User: A strand glutamine, touched by both chains of an antibody Fv, marks this site on the molybdopterin synthase sulfur carrier subunit from Simkania.

The target sequence is: MIKQIHIIYYALLRQERGVPEETVEFEKNTVRELFNMLKALHSFRLSESQIKVAVNSKVATWDTLLSEGDSVIFIPPVAGG

The starting Fv is: VH: QVQLQQSGPELVRPGASVKMSCKASGYTFTTYHIHWVKQRPGQALEWIGMIIFYDGKTTLNQKFRGKATLNVDKSSNTAYMQLSSLTSEDSAVYYCARLEIFRSYWGQGTTLTVSS VL: DIQMTQSPASLSASVGETVTITCRASENIDNVLTWYQQKQGKSPQLLVYNANKLAEGVPSRFSGSGSGTQFSLKINSLQPEDFGGYFCQHRENGLRTFGGGTKLEVK

This is the structural model for those sequences.
């Protein structure tokens, strides 16, 4: 099921992507799958082991399932504040 | 800033086909999708479909299957829509748009007139 | 197949009045409801998202409300620039469905 996901980038990921936030149409299911797509498209250097994730302002895991309108935050080691 | 620049107005005869374009600028085009929307004079907006740039996958409104074909050219950051077997019912303004959750970007519209 | 029914289709009002436009979904859509404004001869612009959140730069005289199947857009103290078209929209599985629109005209 295709869903819109709001993405918020911090620190190095924000710099590499060039925008602080965006929306994507996303058909797969997990936060990991979302990040792998973004990493491939934008050549992010960090791996999931270096990044913490939150979904809808709550700490989440890489296996968290995403739903329509979910907000995902990627927090790398040098997170801005 | 994101901009969507659409091709100019088209005047065509019934039965013909037309291909219109939507060139995106402002940031990386490859992660975004482009929607197409029809609006006849004084009428409501009607969603045609969308295309995802990174894999070319399309989702169409069933009403437009066989009428509209969506394509992308990543190298030029341009989306295309072809309308086939034109009739007077196809006379409308056609918008391309980037529809996000909290913001939207729209082209200026392409006016299509189908006339004998 | 979710249908969006918008009312009224046409509305006349004076500057300074408060108006309410409604949108009804044929089934529960939670808060996944967007409002657009379209001025004469212009492209649509996003006004409200997630039923009640104002897009950036939208004046606070606009407010959205509702959830489930019944939604409203309220415009307090109409300004001259508020006249034009208003459309609700829902999205599901990549599909977009627009309401029939409301034309807001100066009395």
């Amino acid at each position: 099921m295709i869903k819109q996901i709001h993405i918020i980038y911090y620190a190095l990921l924000r710099q590499e992507r060039g925008v602080p936030e965006e929306t994507v149409e996303f058909e797969k299911n997990t936060v990991r799958e979302l990040f792998n797509m973004l990493k491939a498209l934008h050549s992010f250097r960090l791996s999931e082991s270096q990044i913490k994730v939150a979904v809808n302002s709550k700490v989440a895991t890489w296996d968290t399932l995403l739903s329509e309108g979910d907000s995902v935050i990627f927090i790398p080691p040098v997170a801005g504040g | 800033q994101v901009q969507l620049q659409q091709s100019g107005p088209e005047l065509v005869r019934p039965g013909a086909s037309v291909k219109m374009s939507c060139k995106a600028s402002g940031y990386t085009f490859t992660t975004y999708h482009i929607h197409w929307v029809k609006q006849r004079p004084g009428q409501a907006l009607e969603w045609i479909g969308m295309i995802i740039f990174y894999d070319g996958k399309t989702t169409l409104n069933q009403k437009f299957r066989g009428k509209a074909t969506l394509n992308v050219d990543k190298s030029s950051n341009t989306a295309y829509m072809q309308l086939s077997s034109l009739t007077s019912e196809d006379s409308a303004v056609y918008y391309c748009a980037r529809l996000e959750i909290f913001r939207s970007y729209w082209g200026q519209g392409t006016t299509l007139t189908v006339s004998s | 197949d979710i249908q969006m029914t918008q009312s009224p289709a046409s509305l006349s009002a004076s500057v300074g009045e408060t108006v309410t436009i409604t949108c009804r979904a044929s089934e529960n859509i939670d808060n996944v409801l967007t409002w657009y404004q379209q001025k004469q001869g212009k492209s649509p612009q996003l006004l409200v998202y997630n039923a009640n959140k104002l897009a950036e730069g939208v004046p606070s005289r606009f407010s959205g409300s509702g959830s489930g199947t019944q939604f409203s857009l309220k415009i307090n103290s109409l300004q001259p620039e508020d006249f034009g078209g208003y459309f609700c929209q829902h999205r599901e599985n990549g599909l977009r469905t627009f309401g029939g629109g409301t034309k807001l005209e100066v009395k």

How do they meet?

Advisor: Every structure and binding effect here comes from computation, with nothing measured. H: and L: mark the binder's heavy and light chains, unprefixed residues are the target's, and numbering is sequential along each chain.

That glutamine, Gln4, meets H:Leu99, H:Ile101 and L:Arg91. CDR-H3 lies across the strands carrying His6 and Thr23, while CDR-L3 reaches Met1 and Ile2. Salt bridges join L:Arg96 to Glu25, H:Lys57 to Glu27 and L:Arg91 to Glu68.

User: Is it correct that H:p.Arg103Lys/L:p.Asn93Gly is predicted to outperform the starting design?

Advisor: No, it is predicted to underperform badly. Originally, H:Arg103 hydrogen-bonds to the Glu21 backbone, while L:Asn93 rests against Met1 and bonds to the Ile2 backbone. Lysine is shorter and glycine has no side chain, so either could loosen a contact, but the candidate has no reliable pose to inspect.

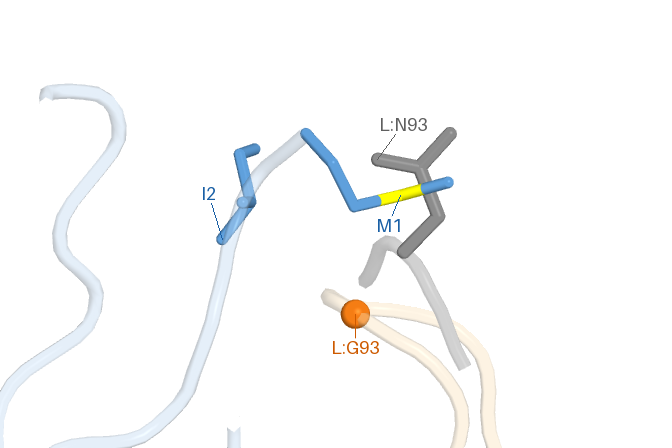
L:p.Asn93Gly beside Met1 and Ile2, with the old side chain gray, the new residue orange and target residues blue. Each close-up shows one of several predicted models, with close polar atoms joined by dashes; the text goes by what most predictions agree on, which may be fewer bonds.

User: Suppose L:p.Arg91Gly/L:p.Arg96His were present. Would we expect a poorer binder?

Advisor: Yes, a far poorer one is predicted. L:Arg91 engages Gln4 and Glu68, and L:Arg96 pairs with Glu25. Glycine and a mostly neutral histidine probably forfeit both salt bridges, although the new contacts cannot be established.

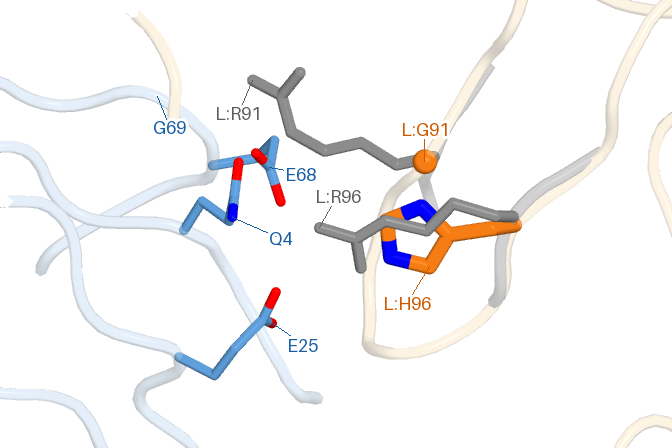
L:p.Arg91Gly/L:p.Arg96His laid onto the earlier pose, with Gln4, Glu25 and Glu68.

User: Does H:p.His33Tyr/H:p.Phe102Arg cost us anything?

Advisor: Yes, much of the predicted binding is lost. H:His33 lies against Glu25, and H:Phe102 against His6 and Glu21. Tyrosine might crowd the first spot, and arginine gives up a flat ring at the second. The resulting pose is uncertain, and neither replacement can be blamed alone.

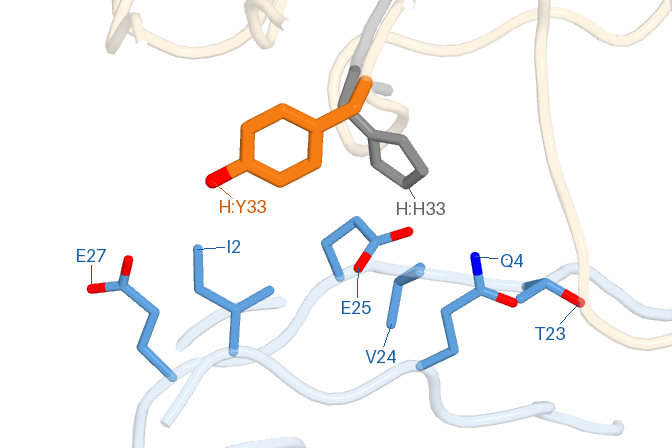
H:p.His33Tyr near Thr23, Val24 and Glu25.

User: True or false: H:p.Tyr54Phe/L:p.Arg91Gly would favor binding.

Advisor: False; it is predicted to disfavor binding strongly. H:Tyr54 contacts Leu41, and phenylalanine keeps its ring, whereas glycine removes everything L:Arg91 offers Gln4 and Glu68. No dependable pose emerges. Both candidates lacking that arginine fare badly, which casts suspicion on its loss without isolating it.

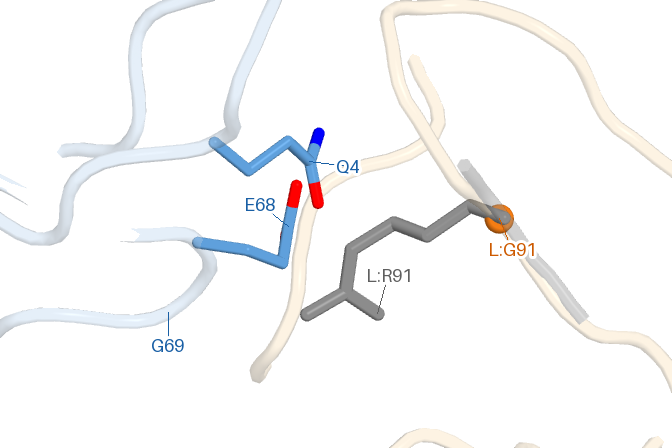
L:p.Arg91Gly laid onto the earlier pose, with Gln4, Glu68 and Gly69.

User: Say whether H:p.Tyr27Phe/H:p.Ile101Lys raises binding.

Advisor: It doesn't; it sharply lowers predicted binding. H:Tyr27 only grazes Arg17, but H:Ile101 nestles among Gln4, His6, Thr23 and Gly69, with backbone hydrogen bonds to Gln4 and Thr23. Putting a charge into that snug position is the likelier problem, though the altered complex is too uncertain to confirm it.

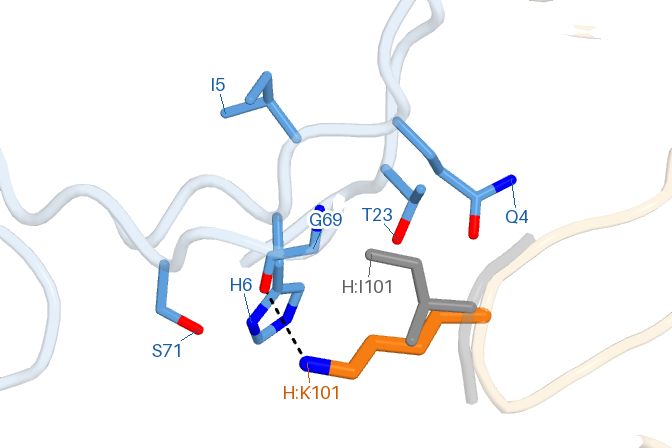
H:p.Ile101Lys among Gln4, Ile5, His6, Thr23 and Gly69.

User: Is it fair to say H:p.Thr31Ser/H:p.Phe102Trp outperforms the starting design?

Advisor: No, its computed binding falls far short. H:Thr31 hydrogen-bonds to Arg17 and touches His42; serine keeps the hydroxyl but drops a methyl. Tryptophan may be too bulky for the place H:Phe102 occupies beside His6 and Glu21. Without a trustworthy pose, both explanations stay open.

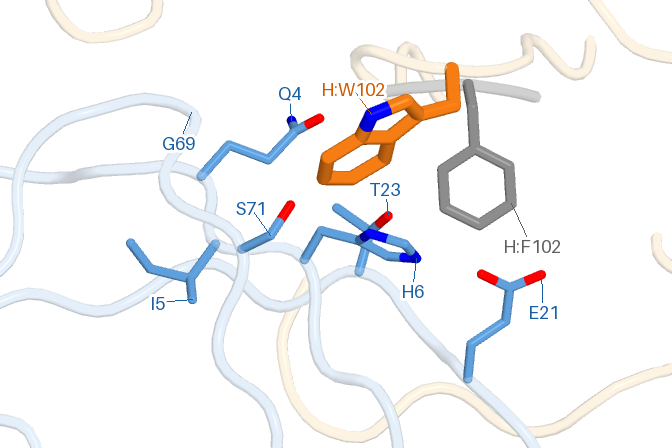
H:p.Phe102Trp near His6, Glu21 and Thr23.

User: With H:p.Met50Arg/H:p.Arg98Tyr, would this become a poorer binder?

Advisor: No, it is predicted to be about as good as before. H:Met50 touches Ile2 and Glu25; arginine gives up Ile2 but forms a salt bridge with Glu25. H:Tyr98 skims Thr23 just as H:Arg98 does, and H:Glu100 gains a hydrogen bond to the Thr23 backbone. Gains and losses may cancel, and the starting design stays.

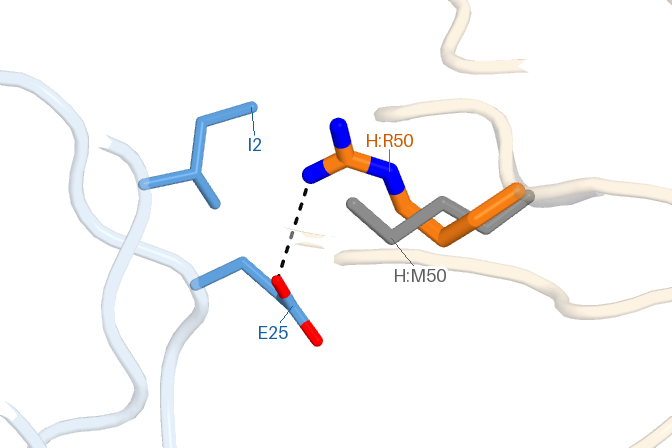
H:p.Met50Arg beside Ile2 and Glu25.

User: Is there a cost to H:p.Tyr32Ser/H:p.Arg98Gly?

Advisor: No cost; modelled binding holds. H:Tyr32 leans on Glu22, whereas serine merely brushes Thr23. Glycine loses the faint contact between H:Arg98 and Thr23. Both large side chains seem dispensable in this setting, but the candidate is not carried forward.

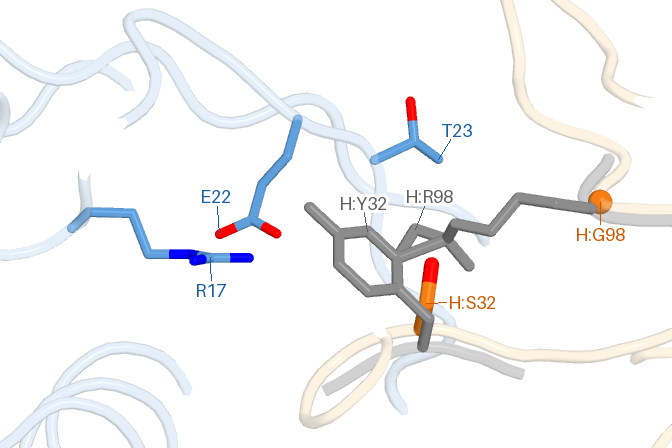
H:p.Tyr32Ser/H:p.Arg98Gly with Arg17, Glu22 and Thr23.

User: True or false: H:p.Thr28Glu/H:p.His33Thr would favor binding.

Advisor: True, as predicted, and it becomes the best design so far. H:Glu28, like the threonine it replaces, only just reaches Arg17, and H:Thr33 keeps the contact with Glu25. An acid near Arg17 could add attraction, and a smaller residue could fit Glu25 more easily, but the nearly unchanged contacts do not explain the gain.

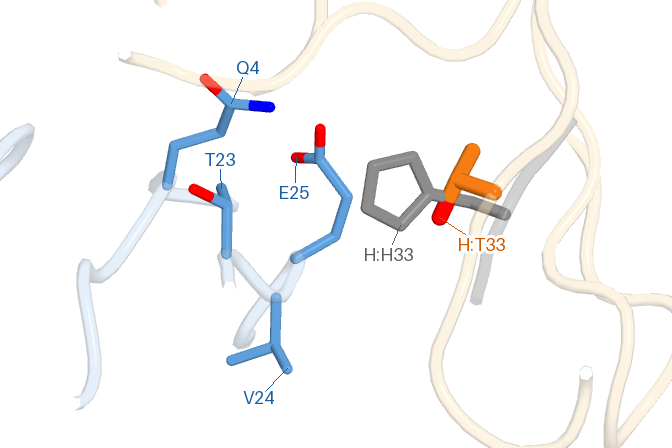
H:p.His33Thr near Gln4, Thr23, Val24 and Glu25.

User: Say whether adding H:p.Leu99Tyr raises binding.

Advisor: It doesn't; predicted binding drops. The backbone hydrogen bond between H:Leu99 and Gln4 disappears, leaving tyrosine in glancing contact with Gln4 and Thr23. H:Glu100 also loses its packing against Thr23, and H:Ile101 against Ile5. The larger ring probably displaces the loop.

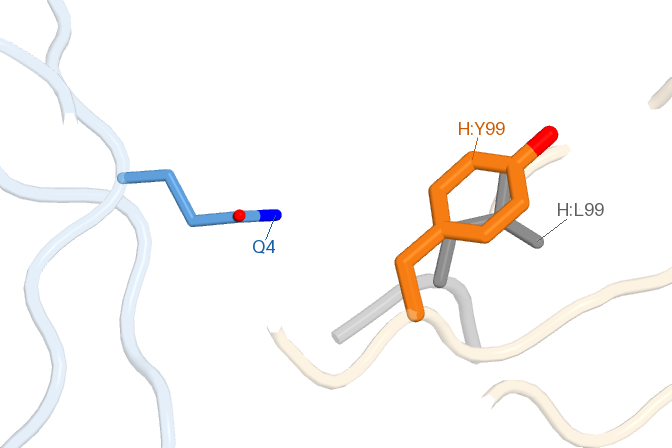
H:p.Leu99Tyr beside Gln4.

User: Is it correct that L:p.Glu92His outperforms the best design so far?

Advisor: Correct; it is predicted to bind better and is carried forward. L:Glu92 has no lasting target contact, whereas histidine settles against Met1. The ring plausibly supplies a surface for the methionine, and shedding a negative charge may also suit this acidic site.

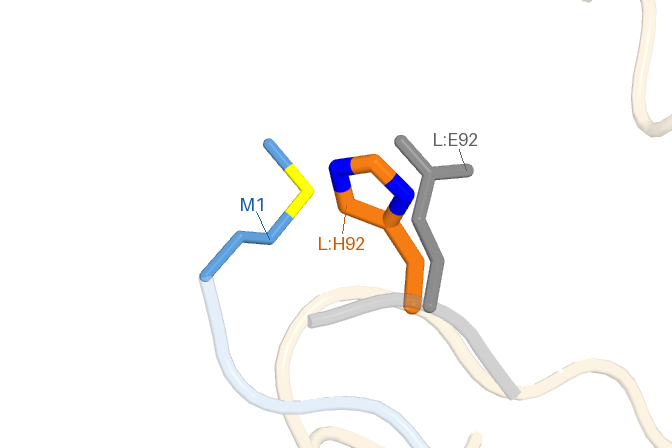
L:p.Glu92His beside Met1.

User: Suppose L:p.Arg96Tyr were present. Would the binder be poorer?

Advisor: Yes, poorer in the predictions. Tyrosine gains a hydrogen bond to Gln4 but surrenders the salt bridge from L:Arg96 to Glu25. The neutral bond apparently cannot make up for the charge pair.

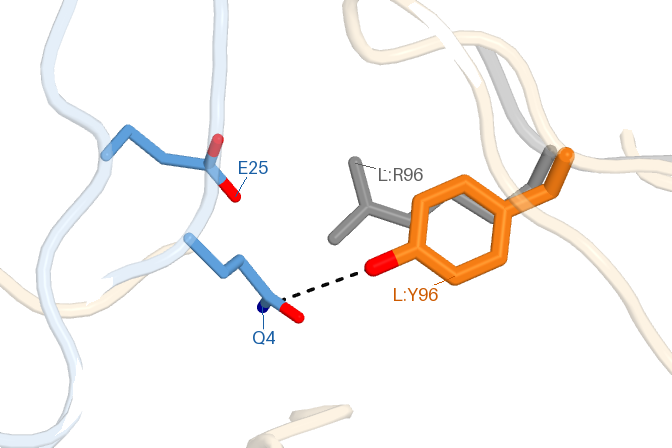
L:p.Arg96Tyr with Gln4 and Glu25.

User: Does L:p.Gly94Asn cost us anything?

Advisor: Yes, a large loss of binding is predicted. L:Gly94 and Ile2 share a backbone-to-backbone hydrogen bond, and with asparagine the binder cannot be placed reliably. That close approach may need glycine's small size or the backbone angles it allows.

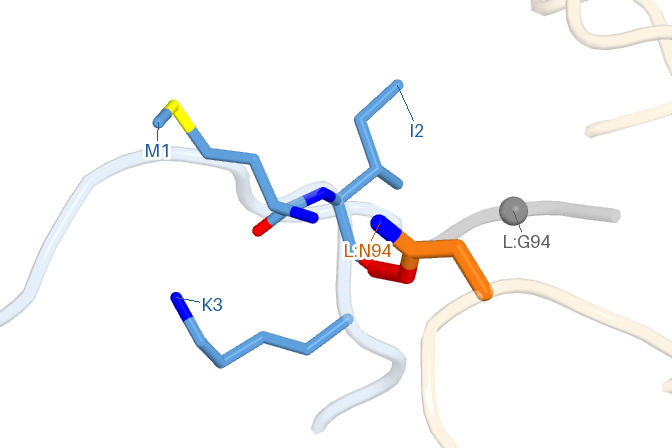
L:p.Gly94Asn near Met1, Ile2 and Lys3.

User: True or false: H:p.Glu100Ala would favor binding.

Advisor: False; it is expected to disfavor it. In the best design so far, H:Glu100 both touches Thr23 and hydrogen-bonds to it. Alanine keeps the touch without the bond, suggesting that the polar end of glutamate matters.

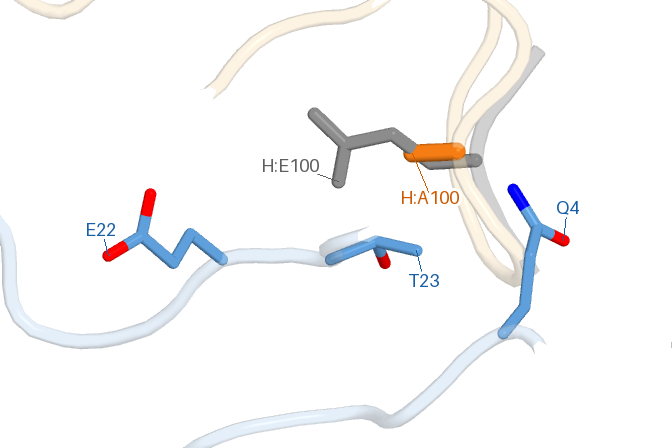
H:p.Glu100Ala with Gln4, Glu22 and Thr23.

User: Say whether H:p.Phe29Met/H:p.Glu100Thr raises binding.

Advisor: It doesn't; computed binding falls steeply. H:Thr100 still touches Thr23 but lacks glutamate's hydrogen bond, and H:Ile101 loses its Ile5 contact and its backbone bond to Thr23. Branched threonine may distort the loop. Neither H:Phe29 nor H:Met29 holds a target contact, though that replacement could disturb the antibody internally.

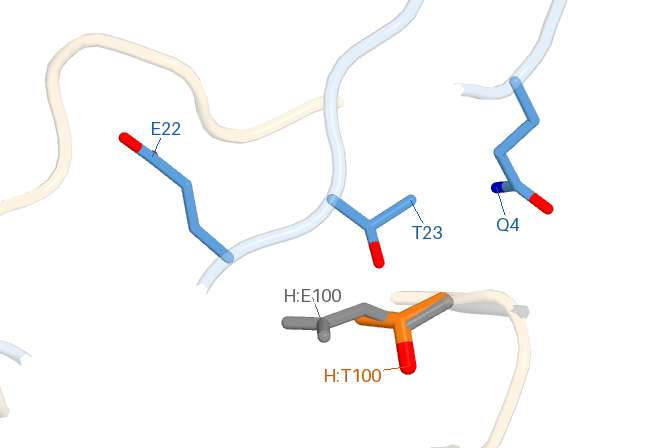
H:p.Glu100Thr with Gln4, Glu22 and Thr23.

User: Is it fair to say H:p.Thr31Ala/H:p.Asp55Leu outperforms the best design so far?

Advisor: Yes, predicted binding improves, and both replacements are kept. H:Thr31, which by now hydrogen-bonds to Glu22 and touches Val24, becomes an alanine that just skirts Arg17 and His42. H:Asp55 has no stable contact, but leucine lies along Glu25 and Glu27. H:Tyr32 gains packing and a hydrogen bond with Glu22, and H:Ile52 takes over the Ile2 contact from H:Met50. Removing an acid near two glutamates may relieve repulsion, although the credit cannot be divided.

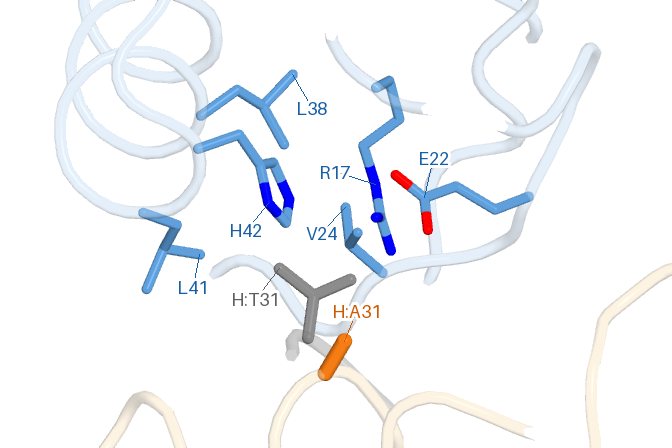
H:p.Thr31Ala near Arg17, Glu22, Val24 and His42.

User: Suppose H:p.Lys57Asn/H:p.Phe102Arg were added. Would that make a poorer binder?

Advisor: Yes, a poorer one is predicted. H:Lys57 touches Ile2 and pairs with Glu27, which asparagine scarcely reaches. H:Phe102 covers His6, Glu21 and Glu22; arginine keeps only His6, adding a hydrogen bond there. H:Arg103 gains a salt bridge with Glu21, but H:Tyr32 loses its packing against Glu22 and H:Glu100 its bonds to Thr23. Together, the losses seem to outweigh the gains.

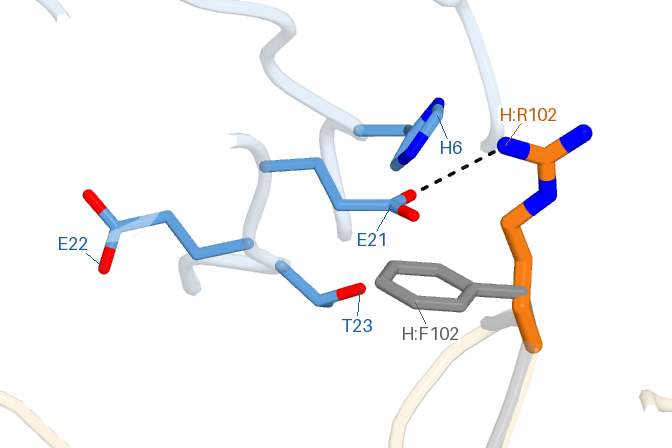
H:p.Phe102Arg with His6, Glu21, Glu22 and Thr23.

User: Which design is best overall?

Advisor: The one carrying H:p.Thr28Glu/H:p.Thr31Ala/H:p.His33Thr/H:p.Asp55Leu/L:p.Glu92His. It is predicted to bind far better than the start, with a confidently modelled interface in which H:Glu28 forms a salt bridge with Arg17.

Its sequence is: VH: QVQLQQSGPELVRPGASVKMSCKASGYEFTAYTIHWVKQRPGQALEWIGMIIFYLGKTTLNQKFRGKATLNVDKSSNTAYMQLSSLTSEDSAVYYCARLEIFRSYWGQGTTLTVSS VL: DIQMTQSPASLSASVGETVTITCRASENIDNVLTWYQQKQGKSPQLLVYNANKLAEGVPSRFSGSGSGTQFSLKINSLQPEDFGGYFCQHRHNGLRTFGGGTKLEVK

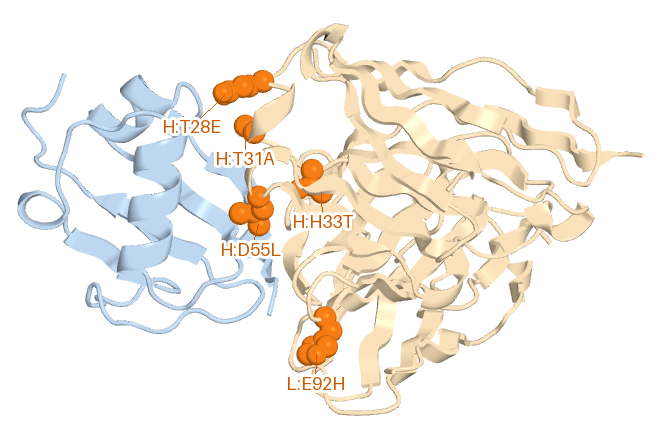
The whole final complex, with the target pale blue, the binder pale orange and side chains that differ from the start as orange spheres.

User: What does this target want from a binder?

Advisor: The predictions favor a CDR-H3 fitted closely to the strands: leucine at H:99 by Gln4, a hydrogen-bonding glutamate at H:100 by Thr23 and, judging from paired replacements, nonpolar isoleucine at H:101 and phenylalanine at H:102. At the target's N-terminus, they favor histidine at L:92 against Met1 and glycine at L:94 against the Ile2 backbone.

They also favor positive side chains facing the target's glutamates, most clearly L:Arg96 and probably L:Arg91 and H:Lys57. Glutamate at H:28, small residues at H:31 and H:33, and leucine at H:55 look useful, though each is supported only as half of a pair.

The changes to avoid are removing those salt bridges, shortening H:Glu100, giving L:Gly94 a side chain like asparagine's, and putting extra bulk or charge into the nonpolar positions of CDR-H3.